Researcher: The target is a carrier domain-containing protein from Mycobacteriales: MGSTNDAVTNIVIDELELEETIDSVDVDADLIDEYEADSLGLIQVLARLNKEIGVKIPRDQAGGLTTIRKIWDRVNTDLVASAS

The starting nanobody, numbered sequentially, is: QVQLVESGGGLVQAGGSLRLSCAASGRISSGYAIGWFRQAQGKEREFVATIALRDGSTYYTNSVKGRFTISRDDATNTVYLQMNSLKPEDTAIYYCAASRVLLGIISSSPLGYGYWGQGTQVTVSS

Backbone model:
Amino acid sequence: MGSTNDAVTNIVIDELELEETIDSVDVDADLIDEYEADSLGLIQVLARLNKEIGVKIPRDQAGGLTTIRKIWDRVNTDLVASAS
Amino acid sequence: QVQLVESGGGLVQAGGSLRLSCAASGRISSGYAIGWFRQAQGKEREFVATIALRDGSTYYTNSVKGRFTISRDDATNTVYLQMNSLKPEDTAIYYCAASRVLLGIISSSPLGYGYWGQGTQVTVSS
Repeated sequence: MGSTNDAVTNIVIDELELEETIDSVDVDADLIDEYEADSLGLIQVLARLNKEIGVKIPRDQAGGLTTIRKIWDRVNTDLVASAS
Repeated sequence: QVQLVESGGGLVQAGGSLRLSCAASGRISSGYAIGWFRQAQGKEREFVATIALRDGSTYYTNSVKGRFTISRDDATNTVYLQMNSLKPEDTAIYYCAASRVLLGIISSSPLGYGYWGQGTQVTVSS
């Protein structure tokens, strides 16, 4: 699960253009308040999660994904649900 | 970072009324929606009502339409839920929740709300 979490974190860093690395980013920081994420950046994160990891998160649920840790938890839950 | 504090819960007789308040503070703006969810013992958290801060649009779950009214005070970022004609099945912990509205989409899912209050108990007795 660490490599999945790393992939998610890299997507967030890239799409939100954070001045961080996987090791420096605060996974509990509010993406909107502390990292200044906007609607476009967050929607682009969701698009890459679908393209690169295969997890499709409904757009109406994006407003609940306020930290990297929440995105990790959601992605890992959805991957478990889709595995067969 | 948005902080939400609910108040106004309590015990009320069936057919009575109660007004809940949600005081929002922090980085809240017209780009947010503020709403109410409720959770009865042994059940999942369910949508009650929400109001979009940009234009004041309101959305309600069917079981409360005509009985509950959500409104806001623009000057204080306080959202109210007026609950009339209360029934025992309205008994629950009521949570205020806030979401950044993305792409103009207003969610009725708890998963669409990233900020939550601590909840206030509403008990409707027969």

Modeller: All structures and binding outcomes here are computed predictions, not measurements.

Researcher: What do p.Gly112Arg and p.Tyr113Asp do in the binder's CDR3 loop?

Modeller: The candidate ranks far lower than the start. Gly112 originally shares a backbone hydrogen bond with target Gly64, which Tyr113 only grazes. No reliable pose emerges with the two charged replacements.

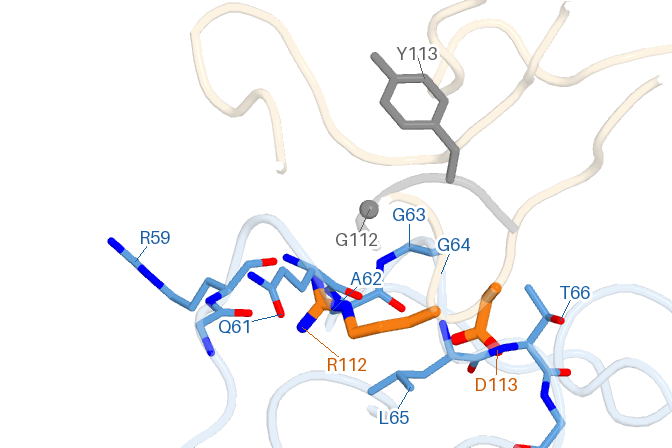
Mutations p.Gly112Arg and p.Tyr113Asp overlaid on the earlier pose near target Gly64, with old side chains gray, new ones orange and target residues blue. In every panel, a dashed line is a polar contact in that particular model; only those that persist from model to model count as bonds in the text.

Researcher: And p.Leu102Phe with p.Gly112Val?

Modeller: The calculation strongly disfavors them. Leu102 lies against target Ser39 and Ala62, but the candidate cannot be placed confidently. Branched valine may restrict a backbone shape that glycine allows.

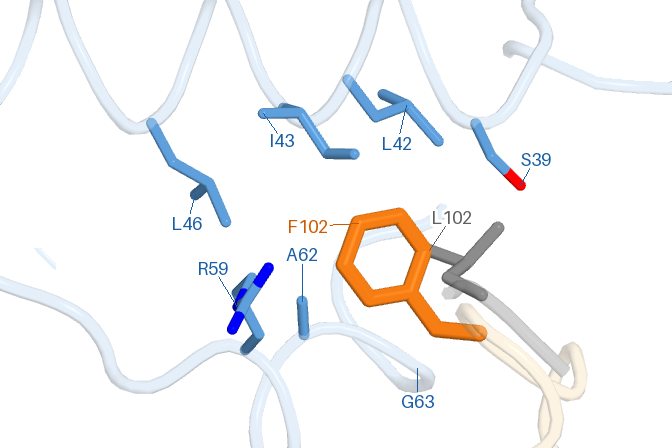
Mutation p.Leu102Phe near target Ser39 and Ala62.

Researcher: What about p.Arg100Ser and p.Gly114Asp, also in CDR3?

Modeller: They are computed to be very unfavorable. Arg100 originally contacts target Ile32, and Gly114's backbone hydrogen-bonds to target Lys70. The new arrangement is uncertain, and neither mutation can be blamed alone.

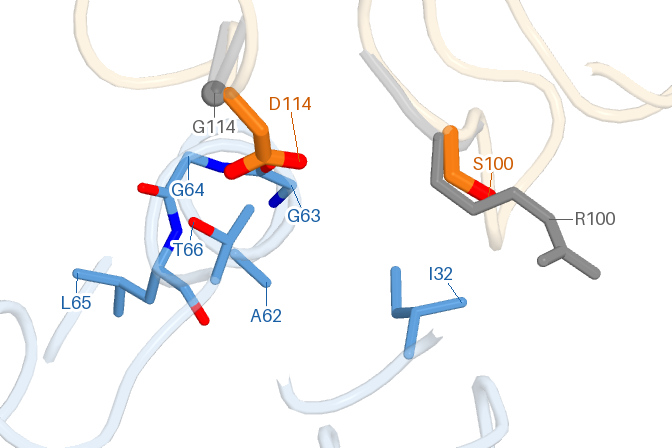
Mutations p.Arg100Ser and p.Gly114Asp overlaid on the earlier pose near target Ile32 and Thr66.

Researcher: How do p.Gly112Ile and p.Tyr115Trp fare?

Modeller: They are far inferior by the score, with no dependable pose. Tyr115 in CDR3 hydrogen-bonds to target Asp30 and rests on Thr66. Tryptophan lacks its hydroxyl, while isoleucine adds branching at 112.

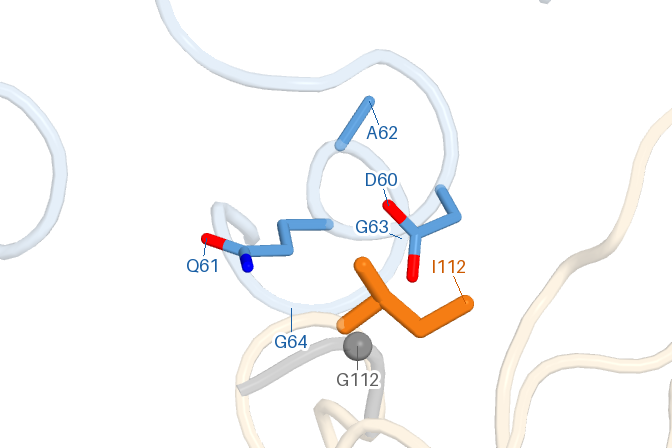
Mutation p.Gly112Ile overlaid on the earlier pose near target Gln61 and Gly64.

Researcher: And p.Leu102Met with p.Gly114Ala?

Modeller: This candidate ranks higher and becomes the working design. Longer, flexible methionine keeps leucine's contacts and adds target Ile32, Leu42 and Gly63. Ala114 trades the bond to target Lys70 for packing against Gly64 and Thr66. Either could supply the gain.

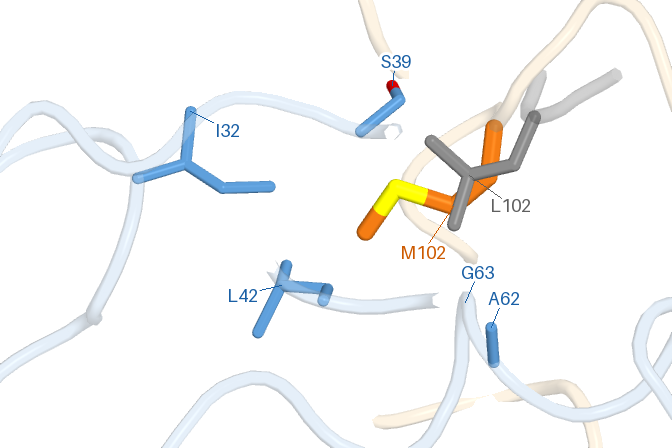
Mutation p.Leu102Met near target Ile32, Ser39 and Leu42.

Researcher: Building on that, what does p.Ser109Leu do in CDR3?

Modeller: It is predicted to be deleterious. Serine only brushes target Gln61, whereas leucine packs against it, so the contacts leave the decline unexplained.

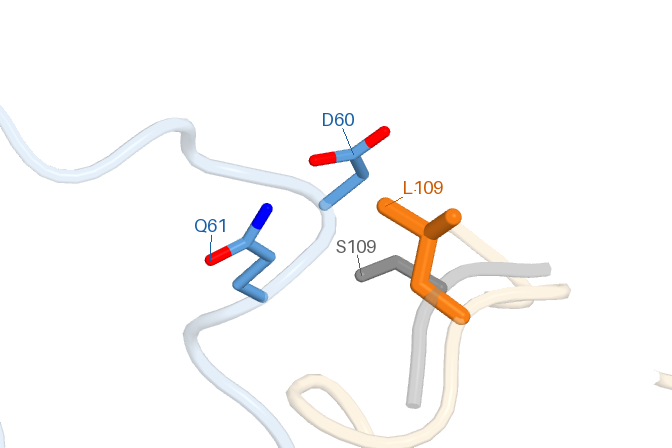
Mutation p.Ser109Leu near target Asp60 and Gln61.

Researcher: What about p.Tyr115Arg?

Modeller: It ranks much lower and yields no trustworthy pose. Tyr115 now hydrogen-bonds to target Asp30 and Thr66. A charge complementary to the aspartate apparently cannot replace a hydroxyl held on a rigid ring.

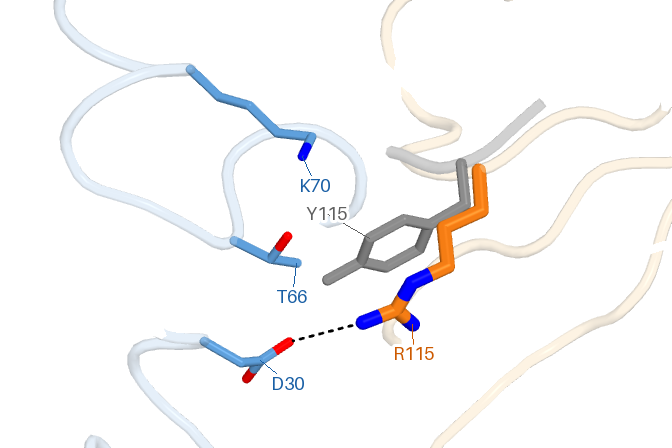
Mutation p.Tyr115Arg near target Asp30, Thr66 and Lys70.

Researcher: And p.Leu103Phe in CDR3?

Modeller: It is predicted to be neutral, so leucine stays. Both side chains contact target Ser39 and Ile43, and the ring adds Arg59. Elsewhere, Ala114 gains a backbone bond to target Lys70 while binder Tyr32 loses its bond to target Asp33, so the changes may cancel.

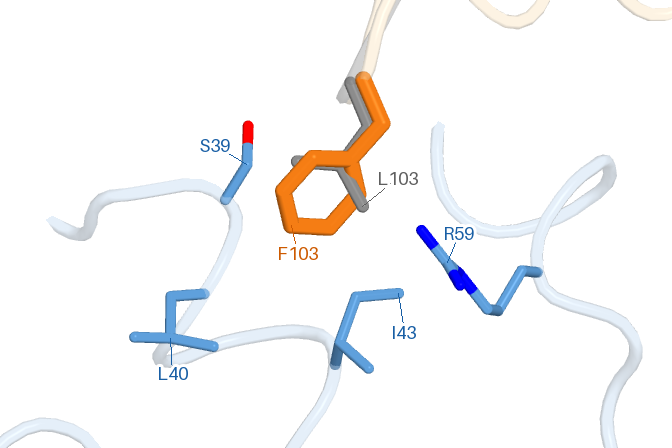
Mutation p.Leu103Phe near target Ser39, Ile43 and Arg59.

Researcher: How do p.Arg100Asn and p.Ser109Asp compare?

Modeller: The pair is disfavored by the calculation. Asn100 keeps a backbone bond to target Gly63 but loses arginine's salt bridge with target Asp33, and Met102 leaves target Leu42 and Ala62. Asp109's new hydrogen bond to target Gln61 seems insufficient compensation.

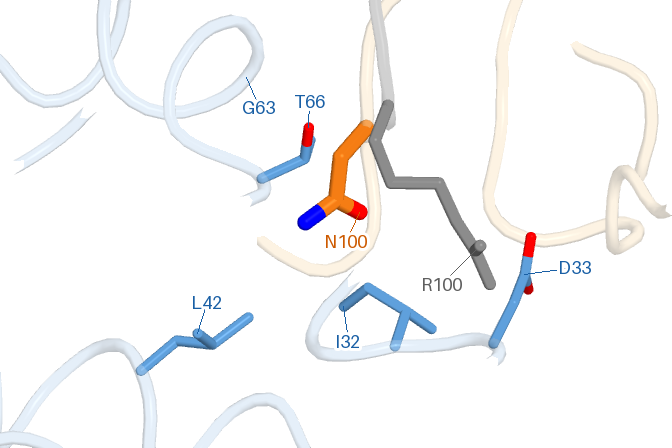
Mutation p.Arg100Asn near target Ile32, Asp33 and Gly63.

Researcher: What about p.Arg27Thr in CDR1?

Modeller: It ranks about level and is not kept. Arginine scarcely reaches target Asp33 in the working design. Threonine touches and hydrogen-bonds to it, without apparent benefit.

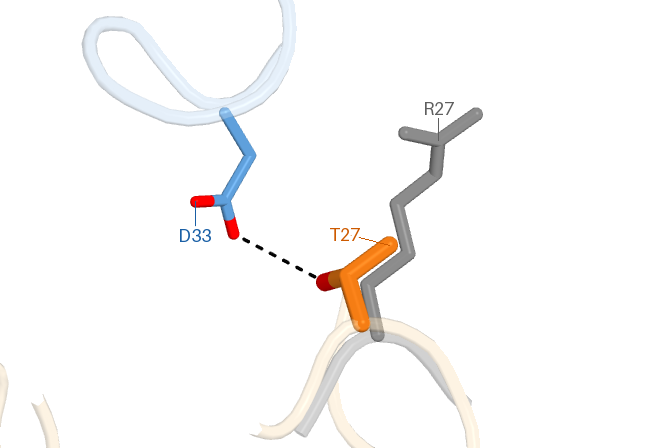
Mutation p.Arg27Thr beside target Asp33.

Researcher: And p.Tyr113Asn?

Modeller: It is computed to be highly unfavorable, with no reliable pose. Tyrosine's faint contact with target Gly64 does not explain that. Perhaps the ring supports the binder's own loop.

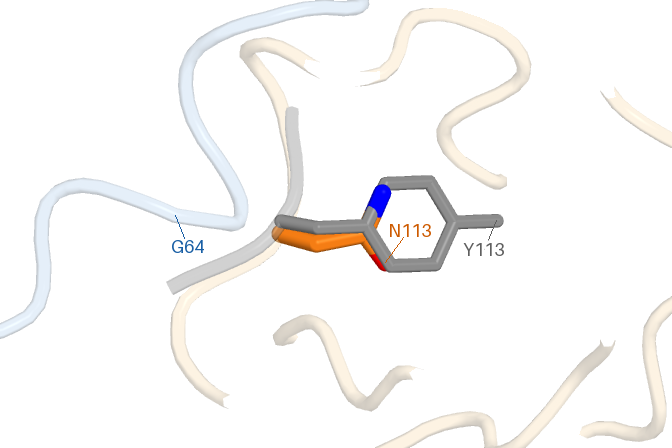
Mutation p.Tyr113Asn beside target Gly64.

Researcher: What happens with p.Leu103Pro and p.Ser109Thr?

Modeller: The candidate is markedly inferior by the score, and its placement is uncertain. Proline may distort the backbone where leucine meets target Ser39 and Ile43, though threonine near target Gln61 could contribute.

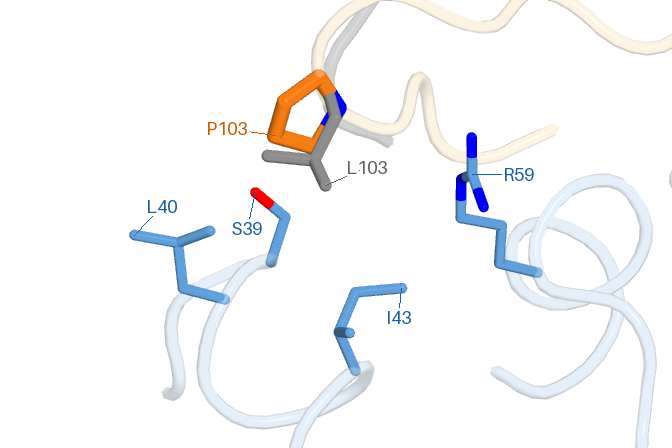
Mutation p.Leu103Pro near target Ser39 and Ile43.

Researcher: And p.Tyr115Trp alone?

Modeller: It ranks lower. Tryptophan rests on target Thr66 but loses tyrosine's hydrogen bonds to that residue and Asp30. Other contacts shift too, and a new salt bridge from Arg100 to target Asp30 apparently cannot compensate.

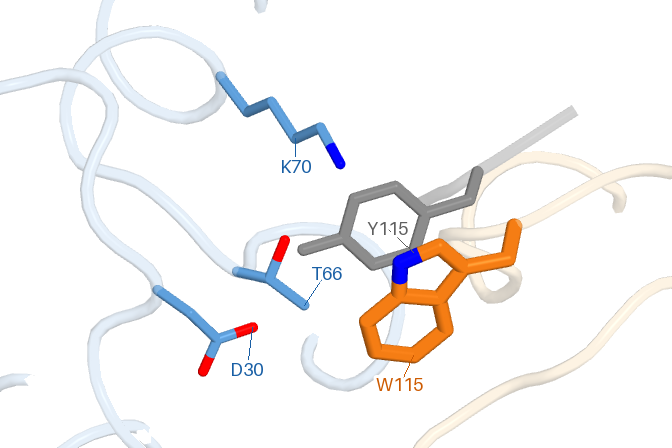
Mutation p.Tyr115Trp near target Asp30 and Thr66.

Researcher: What about p.Arg100Phe with p.Ser109Asp?

Modeller: The calculation favors this pair, and both join the working design. Phe100 gives up the salt bridge but packs against target Ile32, Asp38, Leu42 and Gly63, keeping the backbone bond. Asp109 bonds to target Gln61, although near the like-charged Asp60. The earlier Asn100 candidate differs only at 100, suggesting that this partly hydrophobic patch prefers a ring to a small amide.

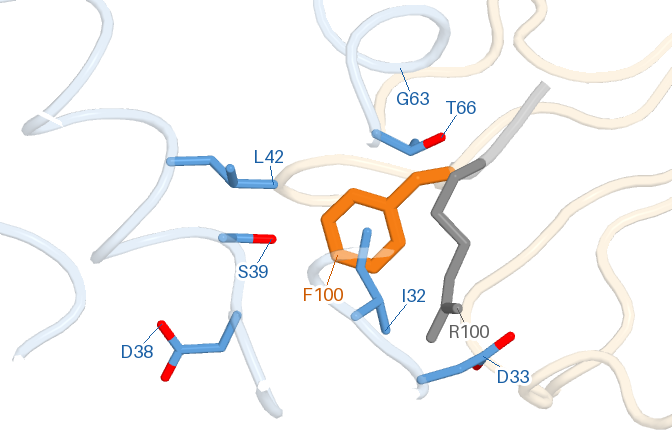
Mutation p.Arg100Phe near target Ile32, Asp38 and Leu42.

Researcher: From there, how do p.Leu103Phe and p.Tyr113Ile fare?

Modeller: They are predicted to be deleterious. Phe103 retains leucine's contacts and adds target Leu40, while Ile113, like tyrosine, only skims target Gly64. These contacts offer no clear cause.

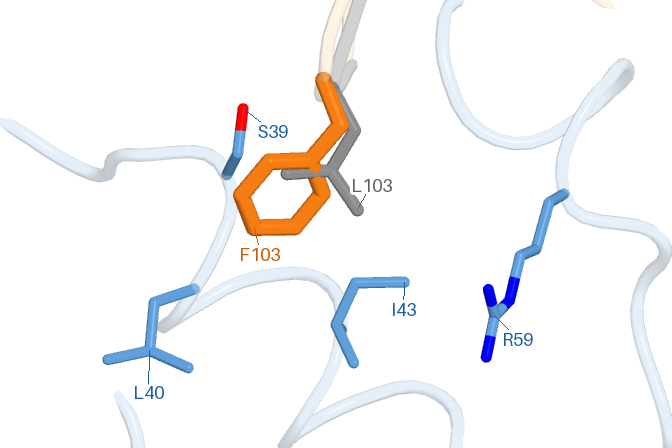
Mutation p.Leu103Phe near target Ser39, Leu40 and Ile43.

Researcher: And p.Phe100Asn with p.Met102Gln?

Modeller: They rank far lower, without a credible pose. Met102 now contacts target Ser39, Ile43, Arg59 and Ala62, beside Phe100's patch. Polar amides are probably costly to bury there.

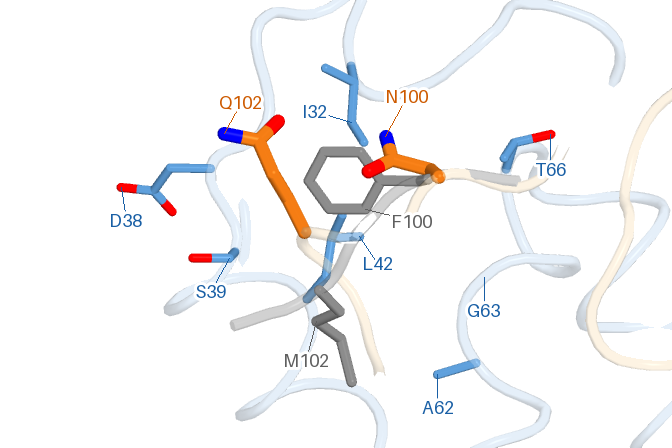
Mutations p.Phe100Asn and p.Met102Gln near target Ile32, Leu42 and Ala62.

Researcher: What does p.Met102Phe do?

Modeller: It is computed to be favorable and enters the working design. The ring keeps methionine's contacts and adds target Leu42 and Leu46, plausibly filling this hydrophobic helical surface better. That casts suspicion on valine in the earlier Phe102 and Val112 pairing, although the background differs.

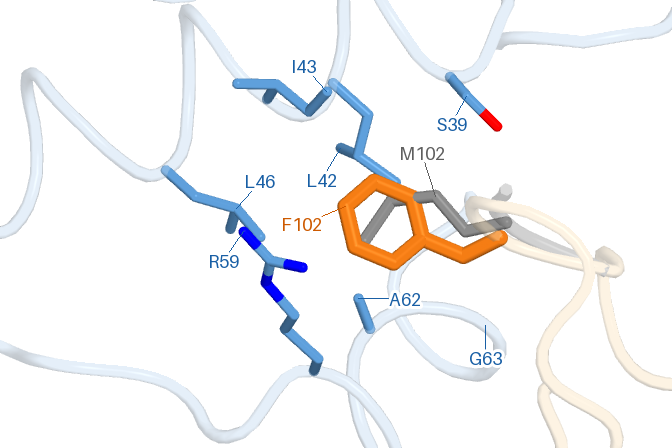
Mutation p.Met102Phe near target Leu42, Ile43 and Leu46.

Researcher: How about p.Gly112Tyr with p.Tyr113Phe?

Modeller: They are strongly disfavored by the calculation. Tyr112 keeps the backbone bond to target Gly64 and adds a bond to Gln61, while Phe113 remains peripheral. However, Ile105 loses target Arg59 and Ser107 loses its bond to target Asp60, hinting at a disturbed loop.

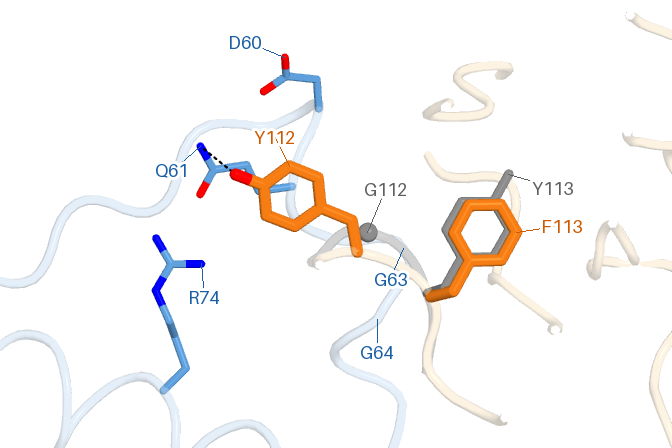
Mutations p.Gly112Tyr and p.Tyr113Phe near target Gln61 and Gly64.

Researcher: And p.Ser29Pro in CDR1 with p.Ser99Asn in CDR3?

Modeller: The pair is predicted to be neutral and is not kept. Pro29 exchanges a backbone bond to target Asp33 for packing against it and Ile32. Asn99 settles against target Gly63, and Arg27 gains a salt bridge with target Asp33, with no evident net advantage.

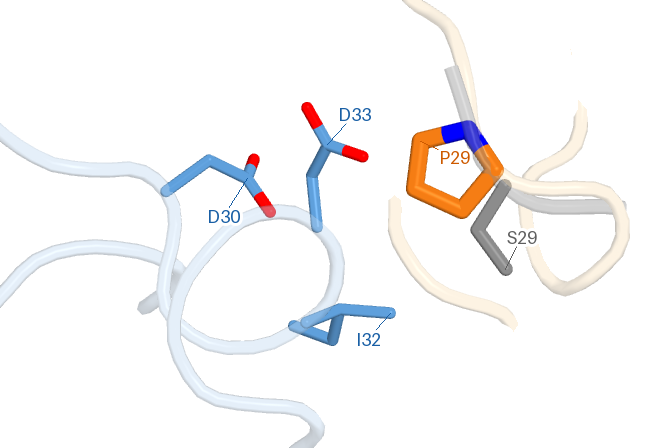
Mutation p.Ser29Pro near target Ile32 and Asp33.

Researcher: Which design is best overall?

Modeller: The one carrying p.Arg100Phe, p.Leu102Phe, p.Ser109Asp and p.Gly114Ala. It ranks far higher than the start, with a confidently predicted interface: QVQLVESGGGLVQAGGSLRLSCAASGRISSGYAIGWFRQAQGKEREFVATIALRDGSTYYTNSVKGRFTISRDDATNTVYLQMNSLKPEDTAIYYCAASFVFLGIISSDPLGYAYWGQGTQVTVSS

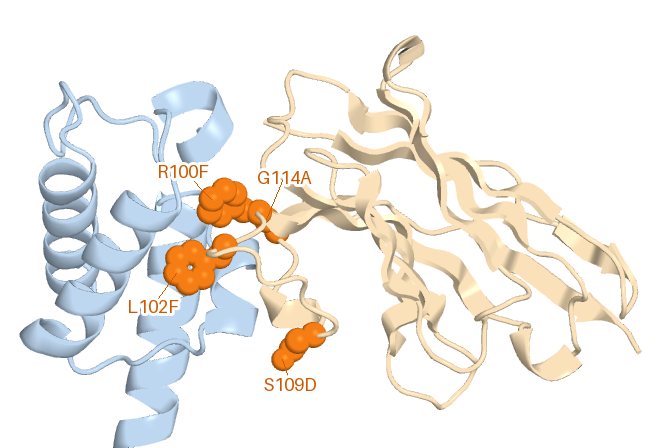
The final complex, with the target pale blue, the binder pale orange and side chains differing from the start as orange spheres.

Researcher: What does this target want from a binder?

Modeller: The predictions favor hydrophobic packing from CDR3: phenylalanines at 100 and 102 covering target Ile32, Leu42, Ile43 and Leu46, with leucine or phenylalanine at 103. They also favor Tyr115, hydrogen-bonded to target Asp30 and Thr66. Small Ala114 and polar Asp109 fit, though neither is assessed alone.

They favor keeping Gly112, backbone-bonded to target Gly64, and its binder neighbor Tyr113. Every candidate altering either ranks lower, although Gly112 never changes alone. They argue against paired amides at 100 and 102, leucine at 109, arginine or tryptophan at 115 and, less certainly, proline at 103. Extra CDR1 contacts around target Asp33 bring no clear predicted gain.